Editing a minibinder against an EAL domain protein

Target, an EAL domain-containing protein from Sphingomonadaceae: MVRRSASHRKAKSDRRTAPAPRRRDRALEEAIAQDRIAIHFQPQFEPGSGRIVSVEALARWDGEESATRLFERATRGGLTERLSRFAQRKALRIAGAWGKPLSGLRLSINLSAEDLACDGYDQWLLTEIAAAGLTPERVTIEITESSLLADEAVAAERLGRLRAAGVQIAVDDFGTGYASLAYLTSLPLDTLKIDRGLVVDLVEGERDQIVVRAMISLARELDLTVVVEGVETPEQLALLADWGCDLYQGFLGSRALDEHKLASFVAAA

Starting binder, 81 residues: MSEEEIIRMQQKRMGDAIVRIFRLLASAETKEEMELYQEMHRFYMRILRILKRIEKKWDEDLVEEFLEKISELEELIEENE

Backbone model:
């Protein structure tokens, strides 16, 4: 929401109301500093073979139900960049230490809007990937429309450099307005992720099927990999597979798992 | 204007168009609307293929065809918003 605080107090000619300082979140600051934020990994599967191809890294902290809620809290406390860089670095370092059966998995990490806006982020990320012992090709970064809002040209340049180095780029569509689709024809992207909100009523919803099928058709025409989130039933998966979905994640496959459980899960698959 | 700049401008038009088409698809209330918006999407896909060919090899006839067709699509979208 915007700045019209309101109603006033008043306003004298020169005294503009500065934004209130963000409320300090000491507990979260300490959790980051003390390495108490965990990383969980949600497997992504090929629909036909059931093969686990990659995992999405998701930050977890005691008392927060999801990575999304954790990042909302970080934003309120002005800690988005710190949490984001911490989670990215930790996920890379964990994946870089993997032996079999995990060493072949690709890793997806989430970027915040502040990451792409920050000078030198692309070089920092490439340095962290190398320090973790990973090749760039094993890493996918996930962006949203908000990552692009500050300056599309600068974001495009930085994404281009990351992609030229081998990093894969996925766009997530968390919004209800399909706004991320605007970038599919102009940005150097590799993957479209279809949000769970489009899948929840897929089997019964004729309109939902038309929309999702059209999205998959578009992505395939643009040579993008399609990942569908929130897949919970075999019926949903059957439709998506028929339409050309490349990977899926959701409770039909697995929830996000800590590293130990992930290793057991992949070994049993 | 350079060929690269023209292509970039057209990529942006295509991006704006596809968002509008998906919003129409998601908003359809009648069978007739749904069929029309699916036709828009198919038309979009044909236009996209032309743009991809231009991106691989610039061809003035293809560019002229593309510009005519994207304008037609934009008018059709506008009429239904």
């Amino acid at each position: 929401m915007v700045r019209r605080s309101a109603s006033h107090r008043k306003a004298k000619s020169d005294r503009r109301t500065a934004p209130a300082p963000r409320r300090r979140d000491r507990a979260l600051e300490e959790a980051i500093a003390q390495d108490r934020i965990a990383i969980h990994f949600q497997p992504q599967f090929e629909p036909g073979s059931g093969r686990i191809v990659s995992v999405e890294a998701l930050a977890r902290w005691d008392g927060e139900e999801s990575a999304t809620r954790l990042f909302e809290r970080a934003t309120r406390g002005g800690l988005t960049e710190r949490l984001s860089r911490f989670a990215q670095r930790k996920a890379l370092r964990i994946a870089g230490a993997w032996g079999k059966p995990l060493s072949g998995l690709r890793l997806s990490i989430n970027l915040s809007a502040e990451d792409l806006a920050c000078d030198g982020y692309d070089q920092w990320l490439l340095t962290e990937i190398a320090a973790a012992g990973l090749t760039p090709e094993r890493v996918t970064i996930e962006i949203t429309e908000s990552s692009l809002l500050a300056d599309e040209a600068v974001a495009a340049e930085r994404l281009g450099r990351l992609r030229a180095a081998g990093v894969q780029i996925a766009v997530d569509d968390f919004g209800t307005g399909y706004a991320s689709l605007a970038y599919l024809t102009s940005l150097p992207l590799d993957t479209l992720k279809i949000d769970r909100g489009l899948v929840v009523d897929l089997v019964e919803g004729e309109r939902d099927q038309i929309v999702v099928r059209a999205m998959i058709s578009l992505a395939r025409e643009l040579d993008l990999t399609v990942v569908v989130e929130g897949v919970e039933t075999p019926e949903q998966l059957a439709l998506l597979a028929d339409w050309g979905c490349d990977l899926y994640q959701g409770f039909l496959g697995s929830r996000a798992l800590d590293e130990h459980k992930l290793a057991s899960f992949v070994a049993a698959a | 204007m350079s060929e690269e700049e023209i292509i970039r401008m057209q990529q942006k038009r295509m991006g704006d168009a596809i968002v509008r088409i998906f919003r129409l698809l998601a908003s359809a209330e009648t069978k007739e609307e749904m069929e029309l918006y699916q036709e828009m999407h198919r038309f979009y896909m044909r236009i996209l293929r032309i743009l991809k060919r231009i991106e691989k090899k610039w061809d003035e006839d293809l560019v002229e065809e593309f510009l005519e067709k994207i304008s037609e699509l934009e008018e059709l979208i506008e009429e239904n918003e």

The site is largely helical. Target residues L181, I210, V211, A214, M215, L218 and L222 offer a nonpolar surface, with loop residues G177, Y178, T185 and S186 and charged R207, E221 and D223 nearby. The binder meets it with helices 1 and 2. Nothing here is measured: all structures and binding effects are computational predictions. Each mutant is built on and compared with the reference, the best design so far.

The E39A mutant seems, in prediction, to bind far less strongly than the reference. Binder E39, in helix 2, has no steady target contact, yet with alanine there the complex cannot be modelled reliably. The contacts do not explain this.

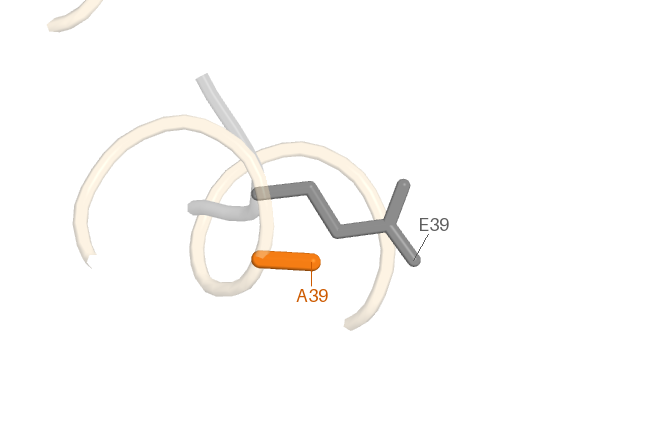
E39A, with no target residue near enough to draw; close-ups show old side chains in gray, new ones in orange and target residues in blue. Only one of the repeated predictions is pictured each time, with dashes for its possible hydrogen bonds; the discussion ignores those that don't recur across predictions.

The computed binding call for I18V is a large loss. Binder I18, in helix 1, rests against target L181 and L218, while valine reaches only L181. Binder M14 also loses target T185, and binder V19 loses target A179. Removing one methyl group probably loosens the seating of the helix.

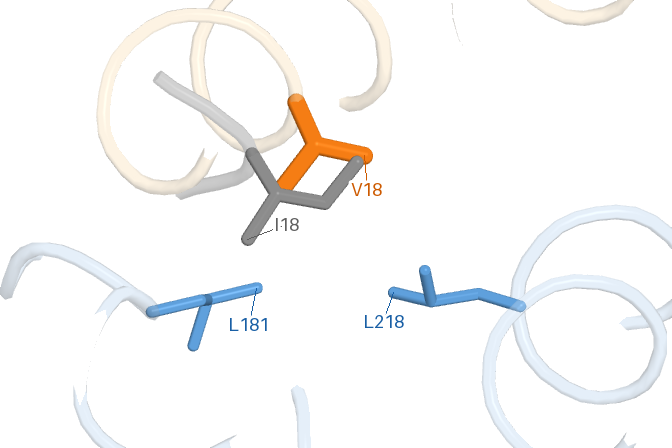
I18V with target L181 and L218.

Introducing R49Y sharply decreases predicted affinity. Binder R49, in helix 2, lies against target E221 and forms a salt bridge with it. Tyrosine has no positive charge to offer, a plausible reason that no dependable binding arrangement emerges.

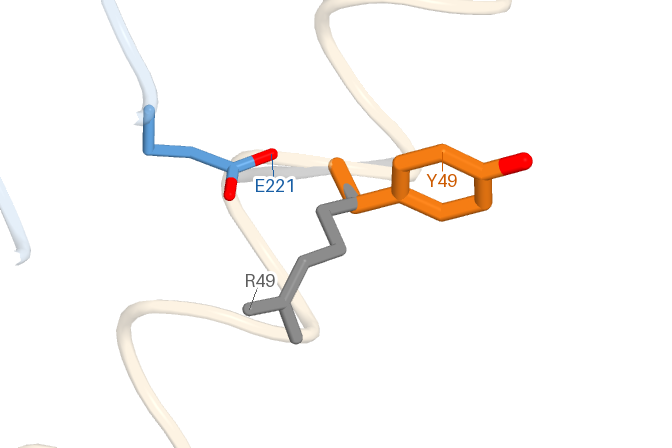
R49Y, laid onto the earlier design's pose, with target E221.

Against the reference, I18W/F22M/A26D loses heavily on predicted affinity. All three positions lie in helix 1. Besides the I18 contacts, the edits disturb binder F22, which nestles among target Y178, L181, V211, A214 and M215, and binder A26, which touches Y178 and hydrogen-bonds to R207 through its backbone. The mutant's placement is uncertain. Crowding by tryptophan, loss of the phenyl ring or a charge beside Y178 could each contribute.

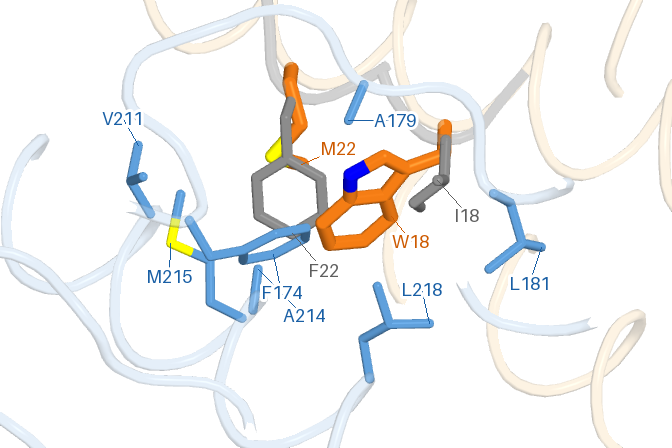
F22M and I18W with target residues including L181, V211, M215 and L218.

F22E/A26H/H41L appears to bind much more weakly in the model. Glutamate brings a charge to the nonpolar surroundings of binder F22, and histidine adds bulk at 26. In helix 2, leucine cannot repeat the hydrogen bond from binder H41 to the backbone of target A214. No reliable complex results. Burying a charge is a likely cost, though these edits are not separated.

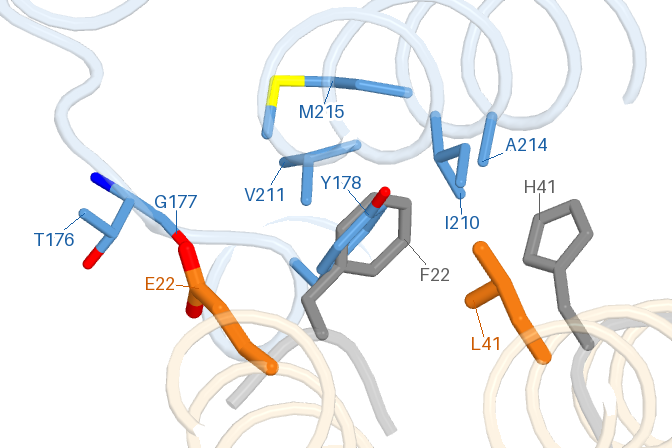
F22E and H41L with target residues including Y178, V211, A214 and M215.

For A28G, the predicted call is a gain. This residue sits in the binder loop after helix 1, and its backbone hydrogen-bonds to target R207 both before and after. The contacts therefore show no cause, although glycine may let the turn adopt a more comfortable shape. A28G is carried forward as the reference.

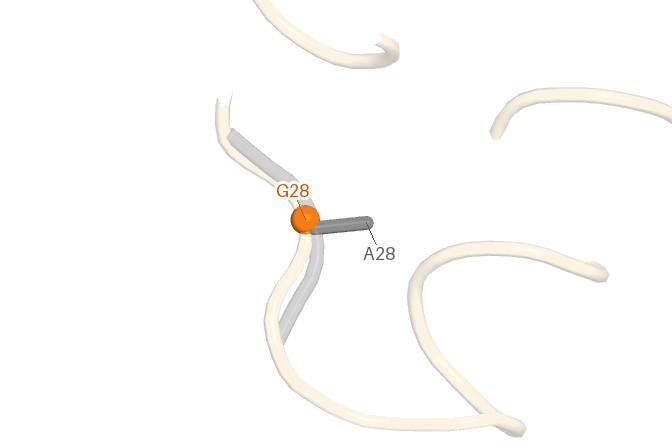
A28G, with no target residue near enough to draw.

Adding R8Y/E39A/R46E increases predicted affinity. None of the original binder residues has a steady target contact. The new Y8, in helix 1, only brushes target E152 and S186, while A39 and E46 in helix 2 still make no lasting contact. No single edit can take the credit. E39A fares badly alone on the starting binder, so its effect seems to depend on context. All three edits join A28G in the reference.

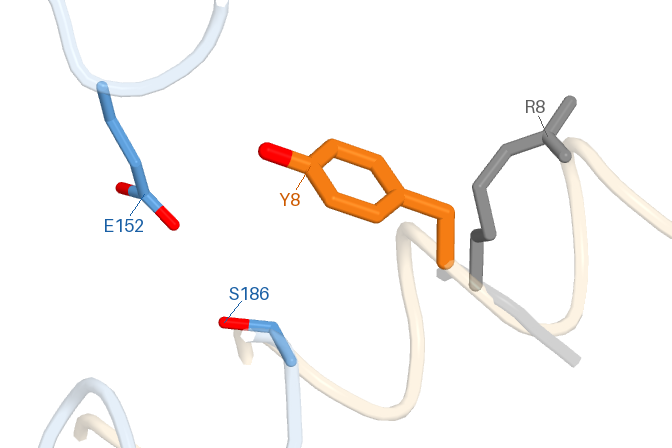
R8Y with target E152 and S186.

Against this reference, E64K roughly ties on computed affinity. Binder position 64 lies in helix 3 and makes no steady target contact with either charge, which fits the neutral result. The edit is not kept.

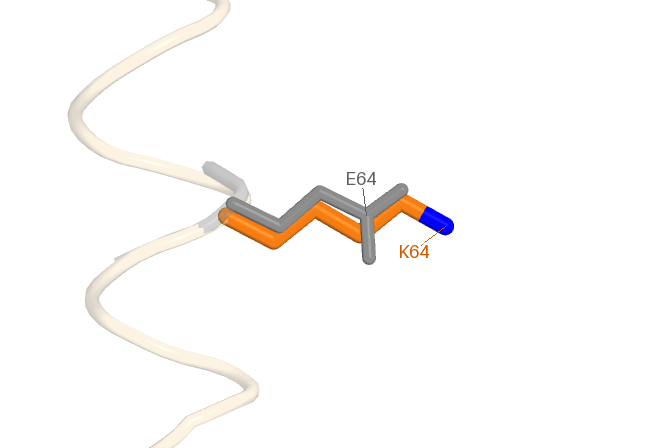
E64K, with no target residue near enough to draw.

M34K looks far weaker than the reference in predicted binding. Binder M34, in helix 2, leans on target R207 and I210. Lysine has a similar reach but a positive tip, which may suit neither the arginine nor the nonpolar isoleucine. The mutant has no trustworthy bound position.

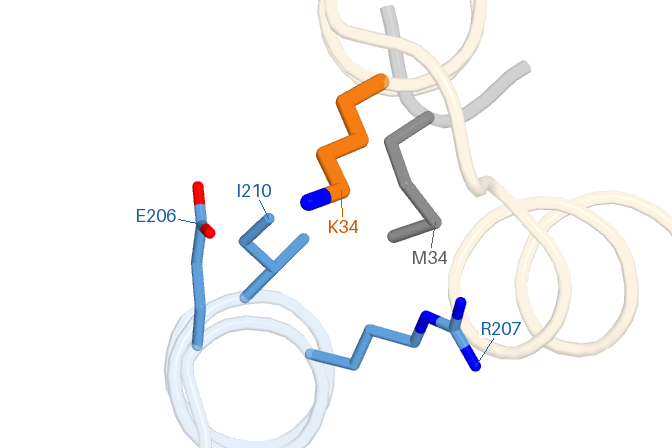
M34K with target E206, R207 and I210.

The modelled call for Q11N/K12L/L25P is a large loss. Binder Q11 hydrogen-bonds with target T185 and lies against S186. In the current reference, binder K12 forms a salt bridge with target E152, and binder L25 grazes R207, I210, V211 and A214. Asparagine shortens the reach, leucine removes the charge, and proline may distort helix 1. Any of these could explain why the complex no longer models convincingly.

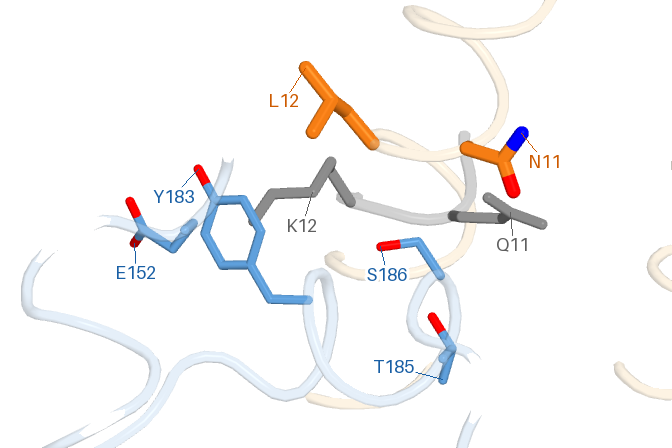
Q11N and K12L with target residues including E152, T185 and S186.

Introducing Q11H/V19M/L48I greatly lowers expected affinity. Along with the Q11 hydrogen bonds, this affects binder V19, which fits against target Y178, A179, L181 and A182, and binder L48 in helix 2, which meets E221 and L222. The new contacts cannot be determined with confidence. The edits look mild, but each changes side-chain shape, suggesting that at least one position needs a close fit.

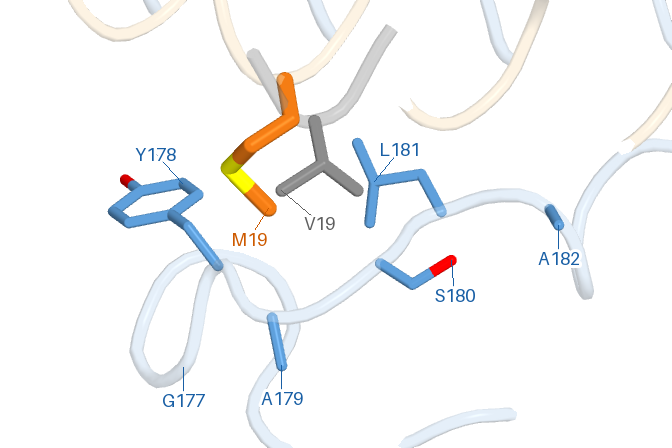
V19M with target residues including Y178, A179, L181 and A182.

Compared with the reference, K31E/M34K/D61N loses on predicted affinity. Binder K34 keeps contact with target I210, gives up R207, and lies against E206 in a salt bridge. Binder E31, in helix 2, brings a like charge near that same E206, where K31 has no steady contact. Position 61 in helix 3 stays uninvolved. The loss is milder than for M34K alone, but in neither mutant does lysine appear to make up for methionine.

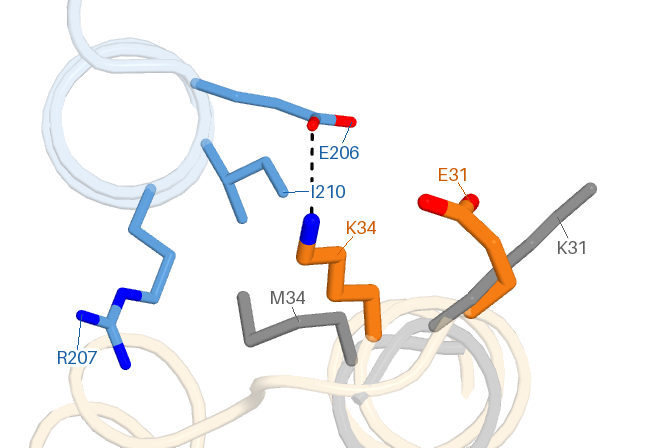
M34K and K31E with target E206, R207 and I210.

It seems from the prediction that R49F binds much less strongly than the reference. Like tyrosine, phenylalanine cannot form the salt bridge to target E221, and the binder again finds no reliable placement. The two results suggest that an aromatic ring cannot stand in for the charged arginine.

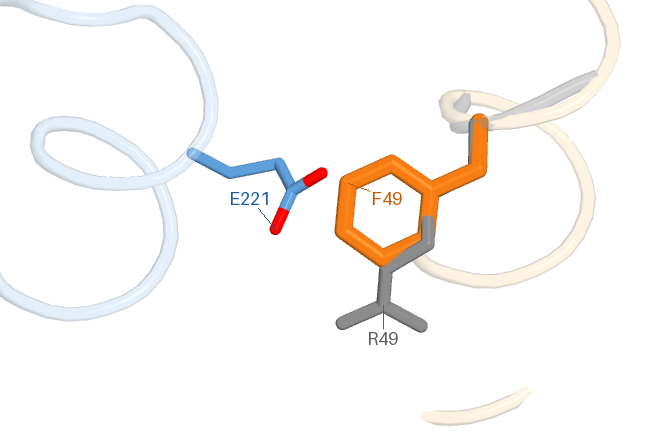
R49F, laid onto the earlier design's pose, with target E221.

The computed call for V19L/F22L/R23A is a large loss. Binder L19 retains only target Y178. Binder L22 keeps Y178, L181 and M215 but loses V211 and A214. Binder A23 merely skims Y178, whereas R23 hydrogen-bonds to the backbone of G177. The face stays nonpolar but probably fits less well, with each edit's share unknown.

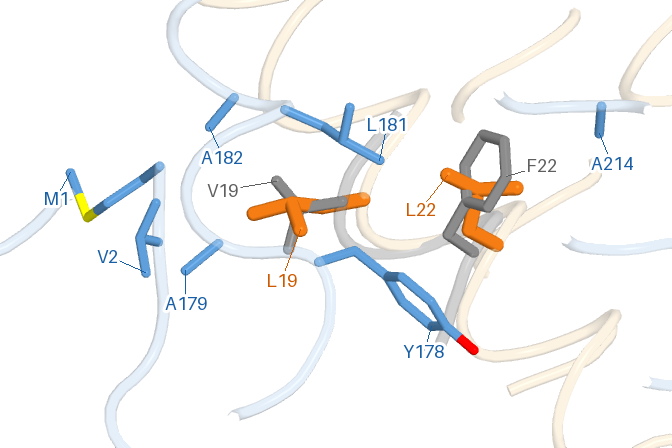
F22L and V19L with target residues including Y178, A179, L181, A182 and A214.

The best design overall is R8Y/A28G/E39A/R46E, with a confidently modelled interface and better predicted binding than the start: MSEEEIIYMQQKRMGDAIVRIFRLLASGETKEEMELYQAMHRFYMEILRILKRIEKKWDEDLVEEFLEKISELEELIEENE

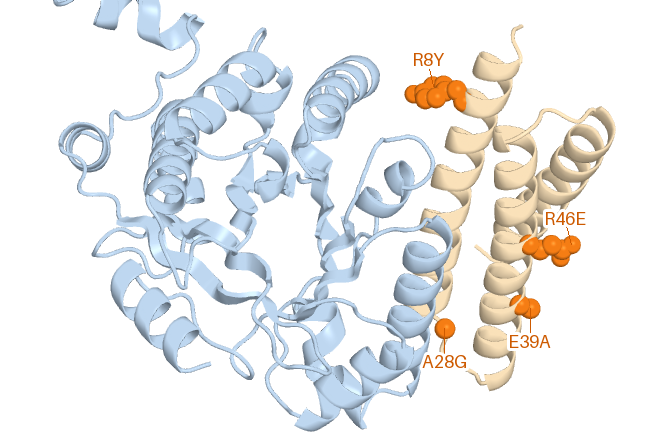
The final complex, with the target pale blue, the binder pale orange and side chains that differ from the start as orange spheres.

For this target, the predictions favor a closely fitted nonpolar centre: binder I18 against target L181 and L218, V19 beside Y178 and A182, and aromatic F22 reaching V211, A214 and M215. Helix 2 extends this with M34 on target I210, M45 on L218 and L48 on L222. Around it, they favor keeping the hydrogen bonds from binder Q11 to target T185, R23 to G177 and H41 to A214, and positive side chains at 49 and 12 facing target E221 and E152. A small residue at 26 and glycine at 28 suit the turn whose backbone meets R207.

Single edits argue against valine at 18, lysine at 34 and aromatic rings at 49. Reshaping 11, 19, 22 or 26, or placing proline in helix 1, also looks unfavorable, though that evidence comes only from combined edits. The predicted gains come from leaving the central side chains intact and editing the loop and periphery, where effects can depend on the rest of the sequence.